Biochemist: The target is a bacterial DksA/TraR C4-type zinc finger domain-containing protein: MSVDSPTHLTDGQLGALRDEIDRQLAKLQRSMRVTNEALRPVELDQTAVGRLSRIDLLQNQGLTRNLHQREQISLALLLEALKKMEAGAYGVCTACGSHIPFERLFVFPETPDCAACG

The starting design is an 86-residue minibinder: QPIDEEELEEELEEVIEILEEILGSESEARRIVAEGLEDADGSESDAEALALFIFLYAARIAAKLLGSPSVADELIARRRRRRARR

Computed backbone of the complex, before any changes:
């Protein structure tokens, strides 16, 4: 038992959560490379066929931009979780200060909040 | 140490039953468990540990499918209640 530990999580649990965060970061970084490449500007054709292609392209860019924005938010939350782990502060609800159970953290490792607050 | 396949099958059937209660579909529950098995990296030490990993993976997927993070919390509570009876 850790006498001065700021966390309710065992060393084994923290290791499993770190591994899960690393897995999610790797997947996210792959996805972000794809969405970032898809957002590169393209020169659009002005013909009637080009106009139809432009409408499809703009719709795809809108969906891709929304996905990329959600990816950026997820990235920030995962990186913050890593910072909290390094500081010994991971797993504490930012709204109420309660300990977040291991099982919830495993499902949502980036979550800042417990089930009652989030 | 190789994982006991009979024990794993029993543990995974419990996971499937719990998932089915929330998802309403045994075939969907089984598909998600199969995906969790493929996602496992082989670091789990025994059948119970592997089943927990798969269950938590499935809880994440179920919450996404149903659009509600509280689904995962309910699944976790149901599993906890079942195992307390053992």
């Amino acid at each position: 038992m850790s006498v001065d530990s700021p966390t309710h999580l065992t060393d084994g649990q923290l290791g499993a959560l770190r591994d899960e965060i690393d897995r999610q970061l790797a997947k996210l970084q792959r996805s972000m490379r794809v969405t970032n490449e898809a957002l590169r500007p393209v020169e659009l054709d002005q013909t009637a066929v080009g106009r139809l292609s432009r409408i499809d392209l703009l719709q795809n860019q809108g969906l891709t931009r929304n996905l990329h924005q959600r990816e950026q938010i997820s990235l920030a939350l995962l990186l913050e979780a890593l910072k909290k782990m390094e500081a010994g502060a991971y797993g504490v609800c930012t709204a109420c200060g309660s300990h977040i159970p291991f099982e919830r953290l495993f499902v949502f490792p980036e979550t800042p909040d417990c089930a009652a607050c989030g | 140490q190789p994982i006991d396949e009979e024990e794993l099958e029993e543990e995974l059937e419990e996971v499937i039953e719990i998932l089915e209660e929330i998802l309403g579909s045994e075939s969907e529950a089984r598909r998600i468990v199969a995906e969790g098995l493929e996602d496992a990296d082989g670091s789990e030490s025994d059948a119970e540990a592997l089943a927990l990993f798969i269950f938590l993976y499935a809880a994440r997927i179920a919450a996404k499918l149903l659009g509600s993070p509280s689904v995962a919390d309910e699944l976790i509570a149901r599993r906890r209640r079942r195992r307390a009876r053992r």

How does it sit?

Structural biologist: All structures and binding outcomes here are computed predictions, not measurements. The binder lays helices 3 and 4 across the target's Phe106, Val107 and Phe108, with salt bridges around that patch, including some from helix 2.

Biochemist: The binder's Arg60, in helix 3, pairs with target Glu20, rests on Val107 and hydrogen-bonds to the backbone of Phe106 and Val107. True or false: R60H weakens binding.

Structural biologist: True, predicted binding weakens. No reliable pose emerges, but histidine is shorter and mostly neutral, so it probably cannot span those partners.

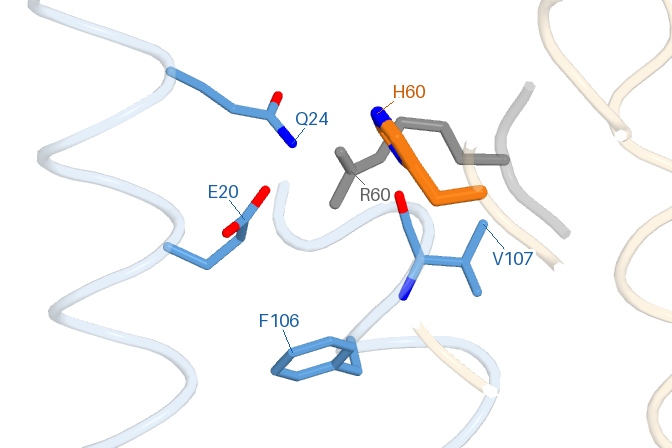
R60H, with the old side chain gray, the new one orange, and target Glu20, Gln24, Phe106 and Val107 blue. In every panel, a dashed line is a polar contact in that particular model; the text goes by what most predictions agree on, which may be fewer bonds.

Biochemist: Its neighbour Ala59 only grazes target Val107. Would A59Y compromise the hold?

Structural biologist: Yes, the modelled hold suffers. The variant's placement is uncertain; perhaps there is no room for a ring.

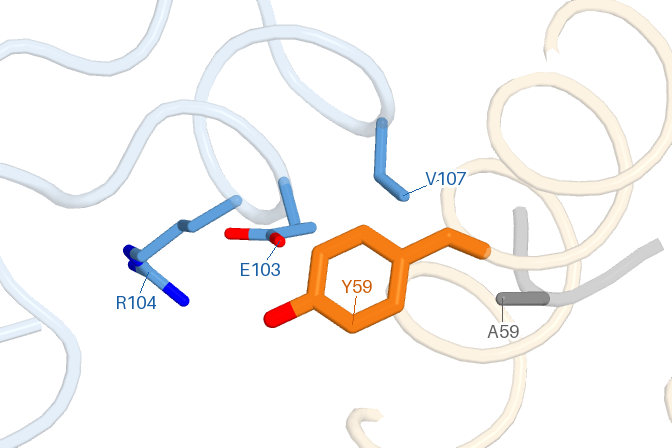
A59Y overlaid on the earlier pose, with target Glu103, Arg104 and Val107.

Biochemist: In binder helix 4, Ala72 sits against target Phe108. Is A72E favourable?

Structural biologist: No, it is predicted to be unfavourable. There is no dependable pose, though a larger, charged group plausibly suits that aromatic contact poorly.

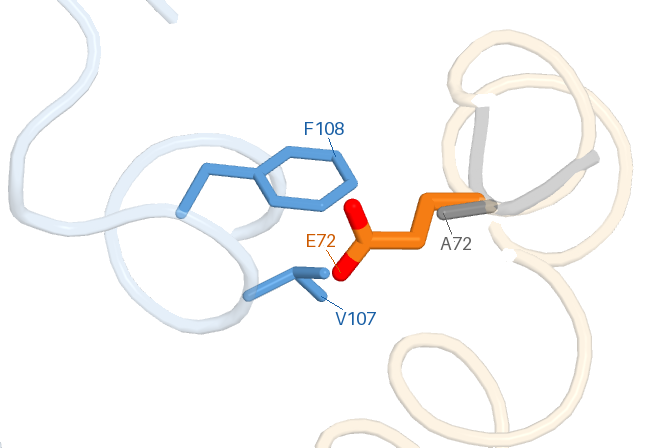
A72E overlaid on the earlier pose, with target Val107 and Phe108.

Biochemist: Asp39, in binder helix 2, pairs with target Arg23 and Lys27. The binder's Glu28, in the same helix, and Ser43, in a loop, make no lasting contact. Would E28L+D39E+S43F tighten or loosen the grip?

Structural biologist: Neither, by prediction, so the starting design remains the current lead. Glutamate keeps the charge, but the pose is too uncertain to say whether the salt bridges survive.

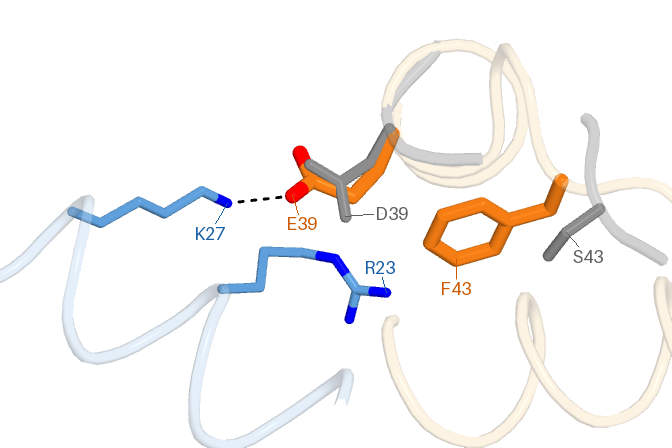
D39E and S43F, with target Arg23 and Lys27.

Biochemist: Back at binder Ala59, just brushing target Val107, how does A59M fare?

Structural biologist: It is predicted to fare worse, with no clear placement. Since tyrosine also loses, this position probably needs to stay small.

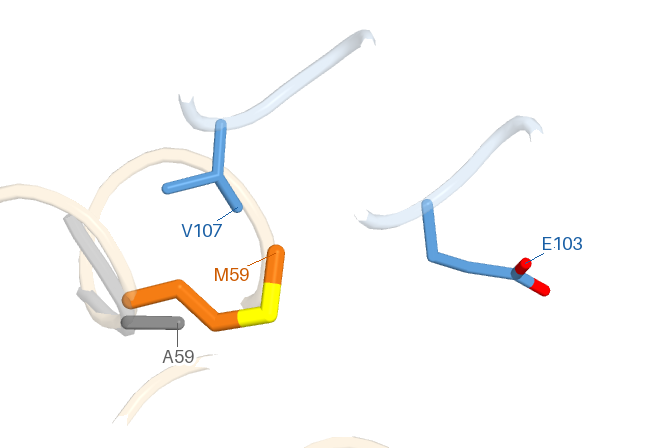
A59M overlaid on the earlier pose, with target Glu103 and Val107.

Biochemist: The binder's Ala63, in helix 3, skims target Phe108, while its Ala72 rests on that ring and its Asp73 pairs with target Arg104. Would A63Q+A72L+D73N lose grip?

Structural biologist: Yes, the computed grip loosens, and the pose is unresolved. Crowding near Phe108 or the lost charge could be responsible; this step cannot separate them.

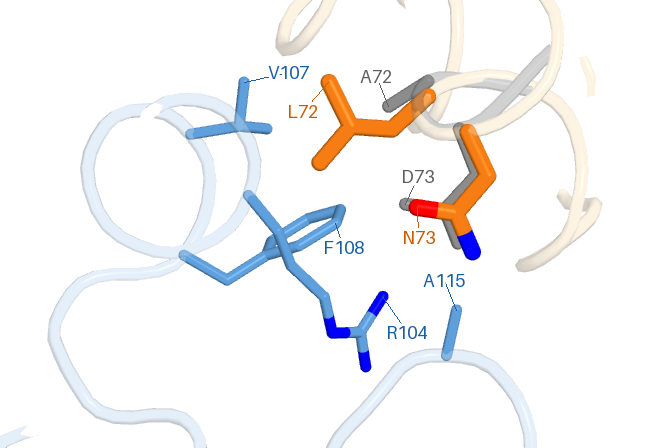
A72L and D73N overlaid on the earlier pose, with target Arg104, Val107, Phe108 and Ala115.

Biochemist: Ile76, in binder helix 4, leans on target Glu103. True or false: I76R makes a weaker binder.

Structural biologist: True, as modelled. One might expect a salt bridge, but no trustworthy pose supports it. Lost packing or repulsion from target Arg104 may outweigh any attraction.

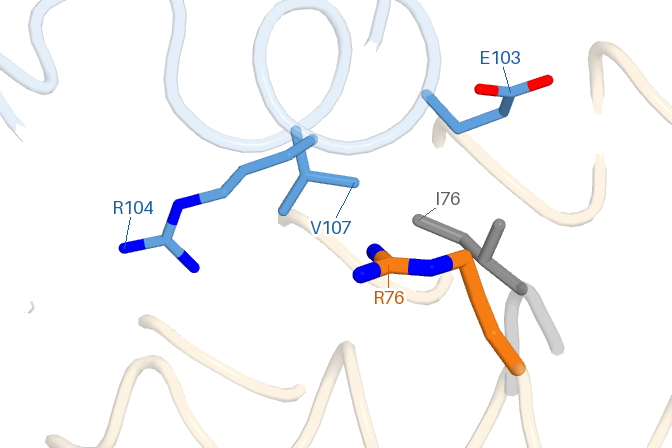
I76R, with target Glu103, Arg104 and Val107.

Biochemist: Pro69, in binder helix 4, touches target Phe108. The binder's Ile18, in helix 1, and Asp41, in a loop, have no consistent contact. Would I18V+D41E+P69E compromise the hold?

Structural biologist: Unlikely; the predicted hold tightens greatly, and this becomes the current lead. Glu69 still meets Phe108, the other two stay off the target, and binder Phe53 gains contact with target Phe102. An acid near target Arg104 may help, but no single swap can take the credit.

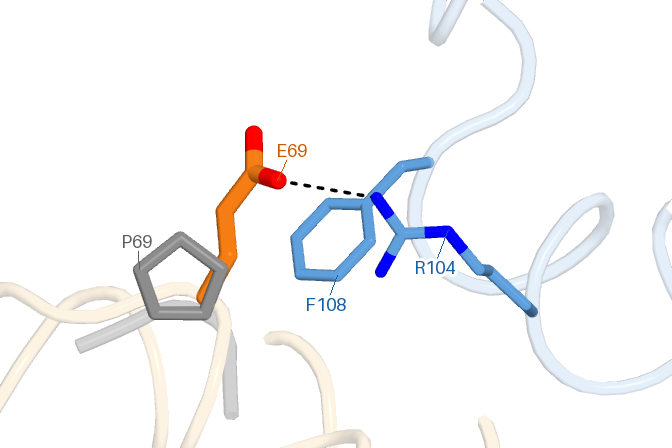
P69E, with target Arg104 and Phe108.

Biochemist: Leu56, in binder helix 3, nestles among target Glu103, Phe106 and Val107. The binder's Ala63 grazes target Phe108, and its Glu69 lies against that ring. Is L56Y+A63I+E69W favourable?

Structural biologist: No, the prediction is strongly unfavourable. No convincing pose appears; three bulkier side chains may overfill the interface.

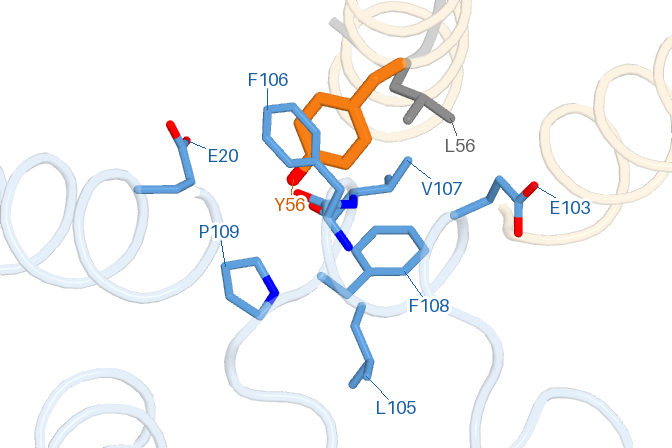
L56Y overlaid on the earlier pose, with target residues including Glu103, Phe106, Val107 and Phe108.

Biochemist: Would R60F, replacing the binder arginine that reaches target Glu20 and the backbone of Phe106 and Val107, tighten or loosen the grip?

Structural biologist: The modelled grip loosens sharply. The new contacts are uncertain, but phenylalanine's ring cannot supply those polar bonds. As with histidine, arginine's reach and charge seem to be missed.

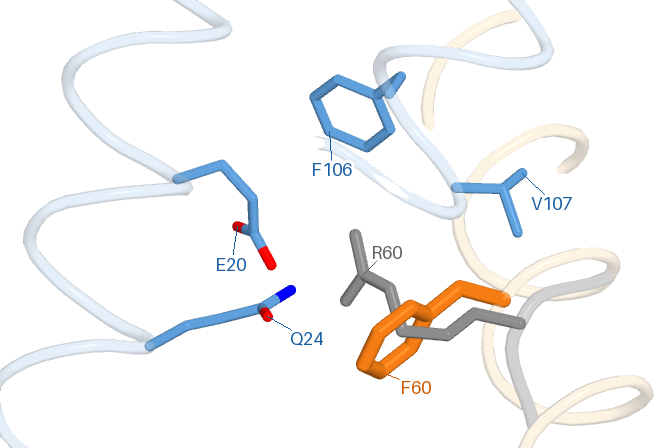
R60F overlaid on the earlier pose, with target Glu20, Gln24, Phe106 and Val107.

Biochemist: Binder Leu56 contacts target Glu103, Phe106 and Val107, binder Glu69 meets Phe108, and binder Asp73 pairs with Arg104 and touches Ala115. How does L56F+E69D+D73E fare against the current lead?

Structural biologist: Far worse, in the prediction. All three keep their partners, and binder Asp39 gains a salt bridge to target Lys27. However, binder Phe53 leaves target Phe102, and binder Arg60 stops resting on Val107. The larger ring might displace its neighbours, but these contacts do not fully explain so large a drop.

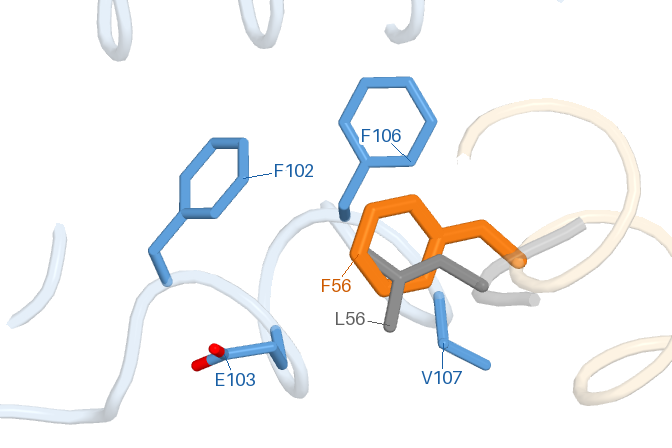
L56F, with target Phe102, Glu103, Phe106 and Val107.

Biochemist: Phe53, in binder helix 3, lies against target Ala16, Phe102 and Phe106. Would F53M lose grip?

Structural biologist: No, its predicted grip is far tighter, making it the current lead. Met53 keeps only Phe106, but binder Tyr57 now hydrogen-bonds to target Glu20 and also touches Phe106. Flexible methionine may let the helix settle more comfortably.

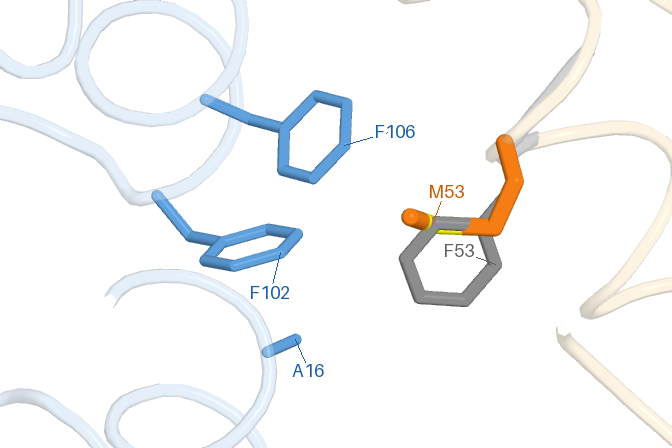
F53M, with target Ala16, Phe102 and Phe106.

Biochemist: True or false: A72H, at the binder alanine against target Phe108, weakens binding.

Structural biologist: True, it is expected to be much weaker, and no firm pose emerges. Every larger residue tried here, alone or in combination, comes with a loss, which suggests tight space.

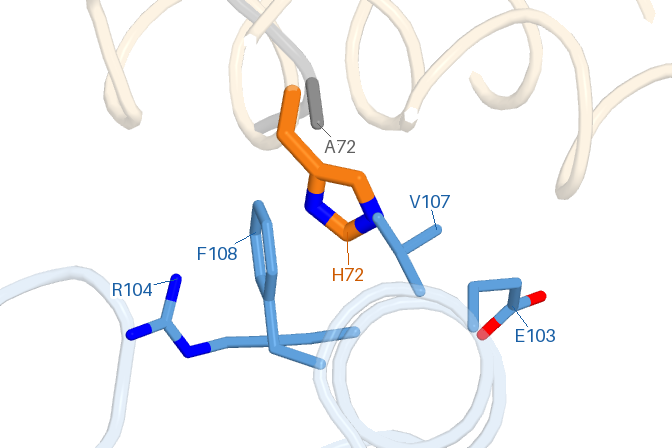
A72H overlaid on the earlier pose, with target Glu103, Arg104, Val107 and Phe108.

Biochemist: Tyr57, in binder helix 3, hydrogen-bonds to target Glu20 and Arg23 and touches Phe106. Would Y57R compromise the hold?

Structural biologist: Unlikely; the computed hold tightens, and the swap joins the current lead. Arg57 forms a salt bridge with Glu20 and lies along Arg23 despite their like charges. Binder Arg60 gives up target Glu20 and the Phe106 backbone, instead hydrogen-bonding to and resting on Gln24 and pairing with Glu110. Binder Asp73 loses target Ala115. The gain may come from each binder arginine having its own acid.

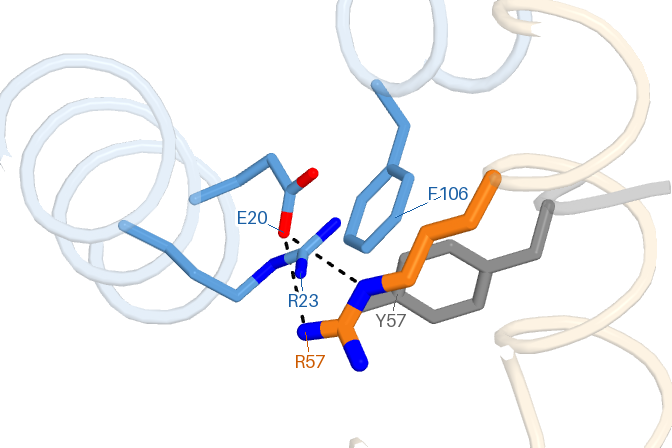
Y57R, with target Glu20, Arg23 and Phe106.

Biochemist: Ser25, in a binder loop, has no stable target contact. Is S25D favourable?

Structural biologist: It is predicted to be neutral and is not kept. Aspartate finds no partner either, which probably explains it.

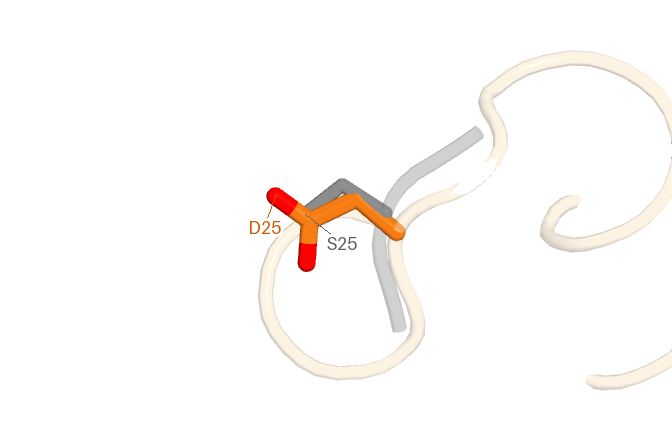
S25D, with no target residue near enough to draw.

Biochemist: Binder Asp39 now pairs with target Arg23. Would D39Q tighten or loosen the grip?

Structural biologist: Loosen it, by prediction. Gln39 only brushes target Arg23 and Lys27. The binder's Glu41 picks up Arg23, its Met53 reaches Phe102, and its Arg57 shifts its packing from Arg23 to Phe106, but these apparently cannot replace the original salt bridge.

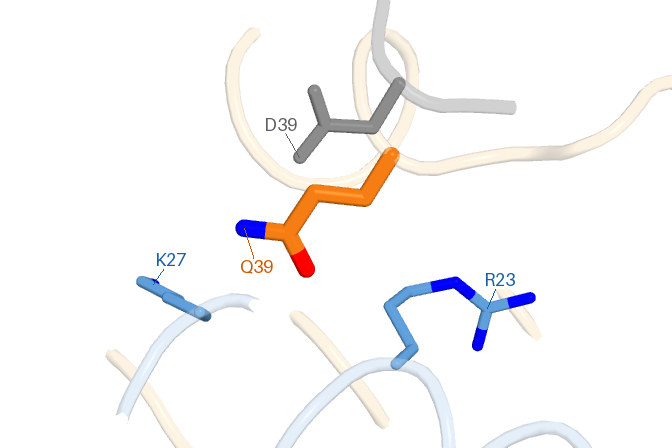
D39Q, with target Arg23 and Lys27.

Biochemist: Glu28, in binder helix 2, makes no persistent contact. How does E28L fare alone?

Structural biologist: About equally in the prediction, so the current lead stands. Leucine also stays off the target, presumably leaving the interface undisturbed.

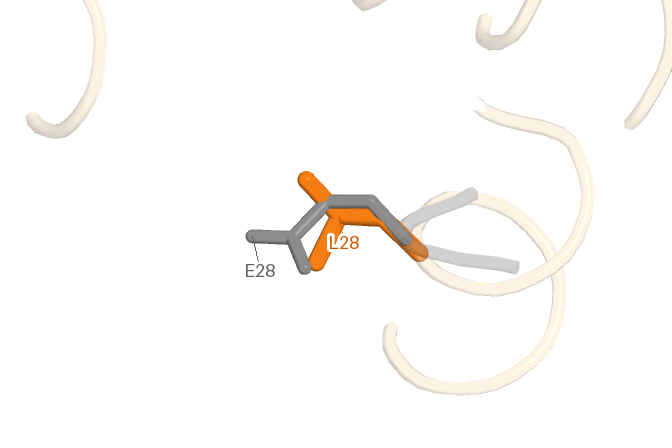
E28L, with no target residue near enough to draw.

Biochemist: Which design is best overall?

Structural biologist: The one carrying I18V+D41E+F53M+Y57R+P69E. It is predicted to bind far better than the start, with a confidently modelled interface: QPIDEEELEEELEEVIEVLEEILGSESEARRIVAEGLEDAEGSESDAEALALMIFLRAARIAAKLLGSESVADELIARRRRRRARR

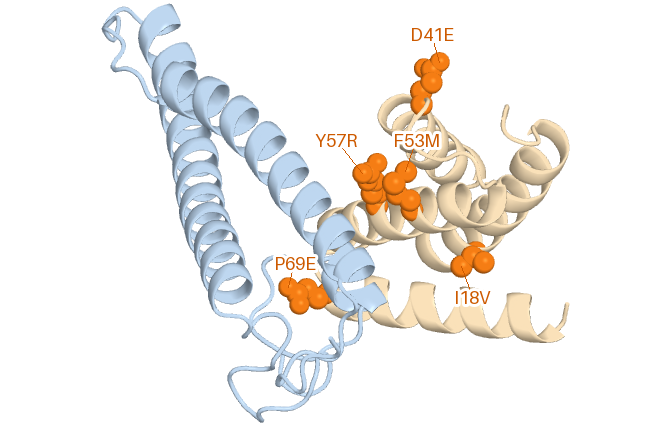
The final complex, with the target pale blue, the binder pale orange and side chains changed from the start as orange spheres.

Biochemist: What does this target want from a binder?

Structural biologist: The predictions favour modestly sized nonpolar side chains at the centre: the binder's Met53 and Leu56 over target Phe106, and its small Ala59, Ala63 and Ala72 against target Val107 and Phe108. Binder Ile76 adds packing against target Glu103.

Around that centre, they favour complementary charges. From binder to target, Asp39 pairs with Arg23, Arg57 with Glu20, Glu69 and Asp73 with Arg104, and Arg80 with Glu103. Binder Arg60 reaches target Glu110, Gln24 and the Val107 backbone.

On the binder, they argue against bulk at 59 or 72, a ring in place of Arg60, a neutral residue at 39 and arginine at 76. Aromatics at 56 also look risky, although they appear only alongside other swaps.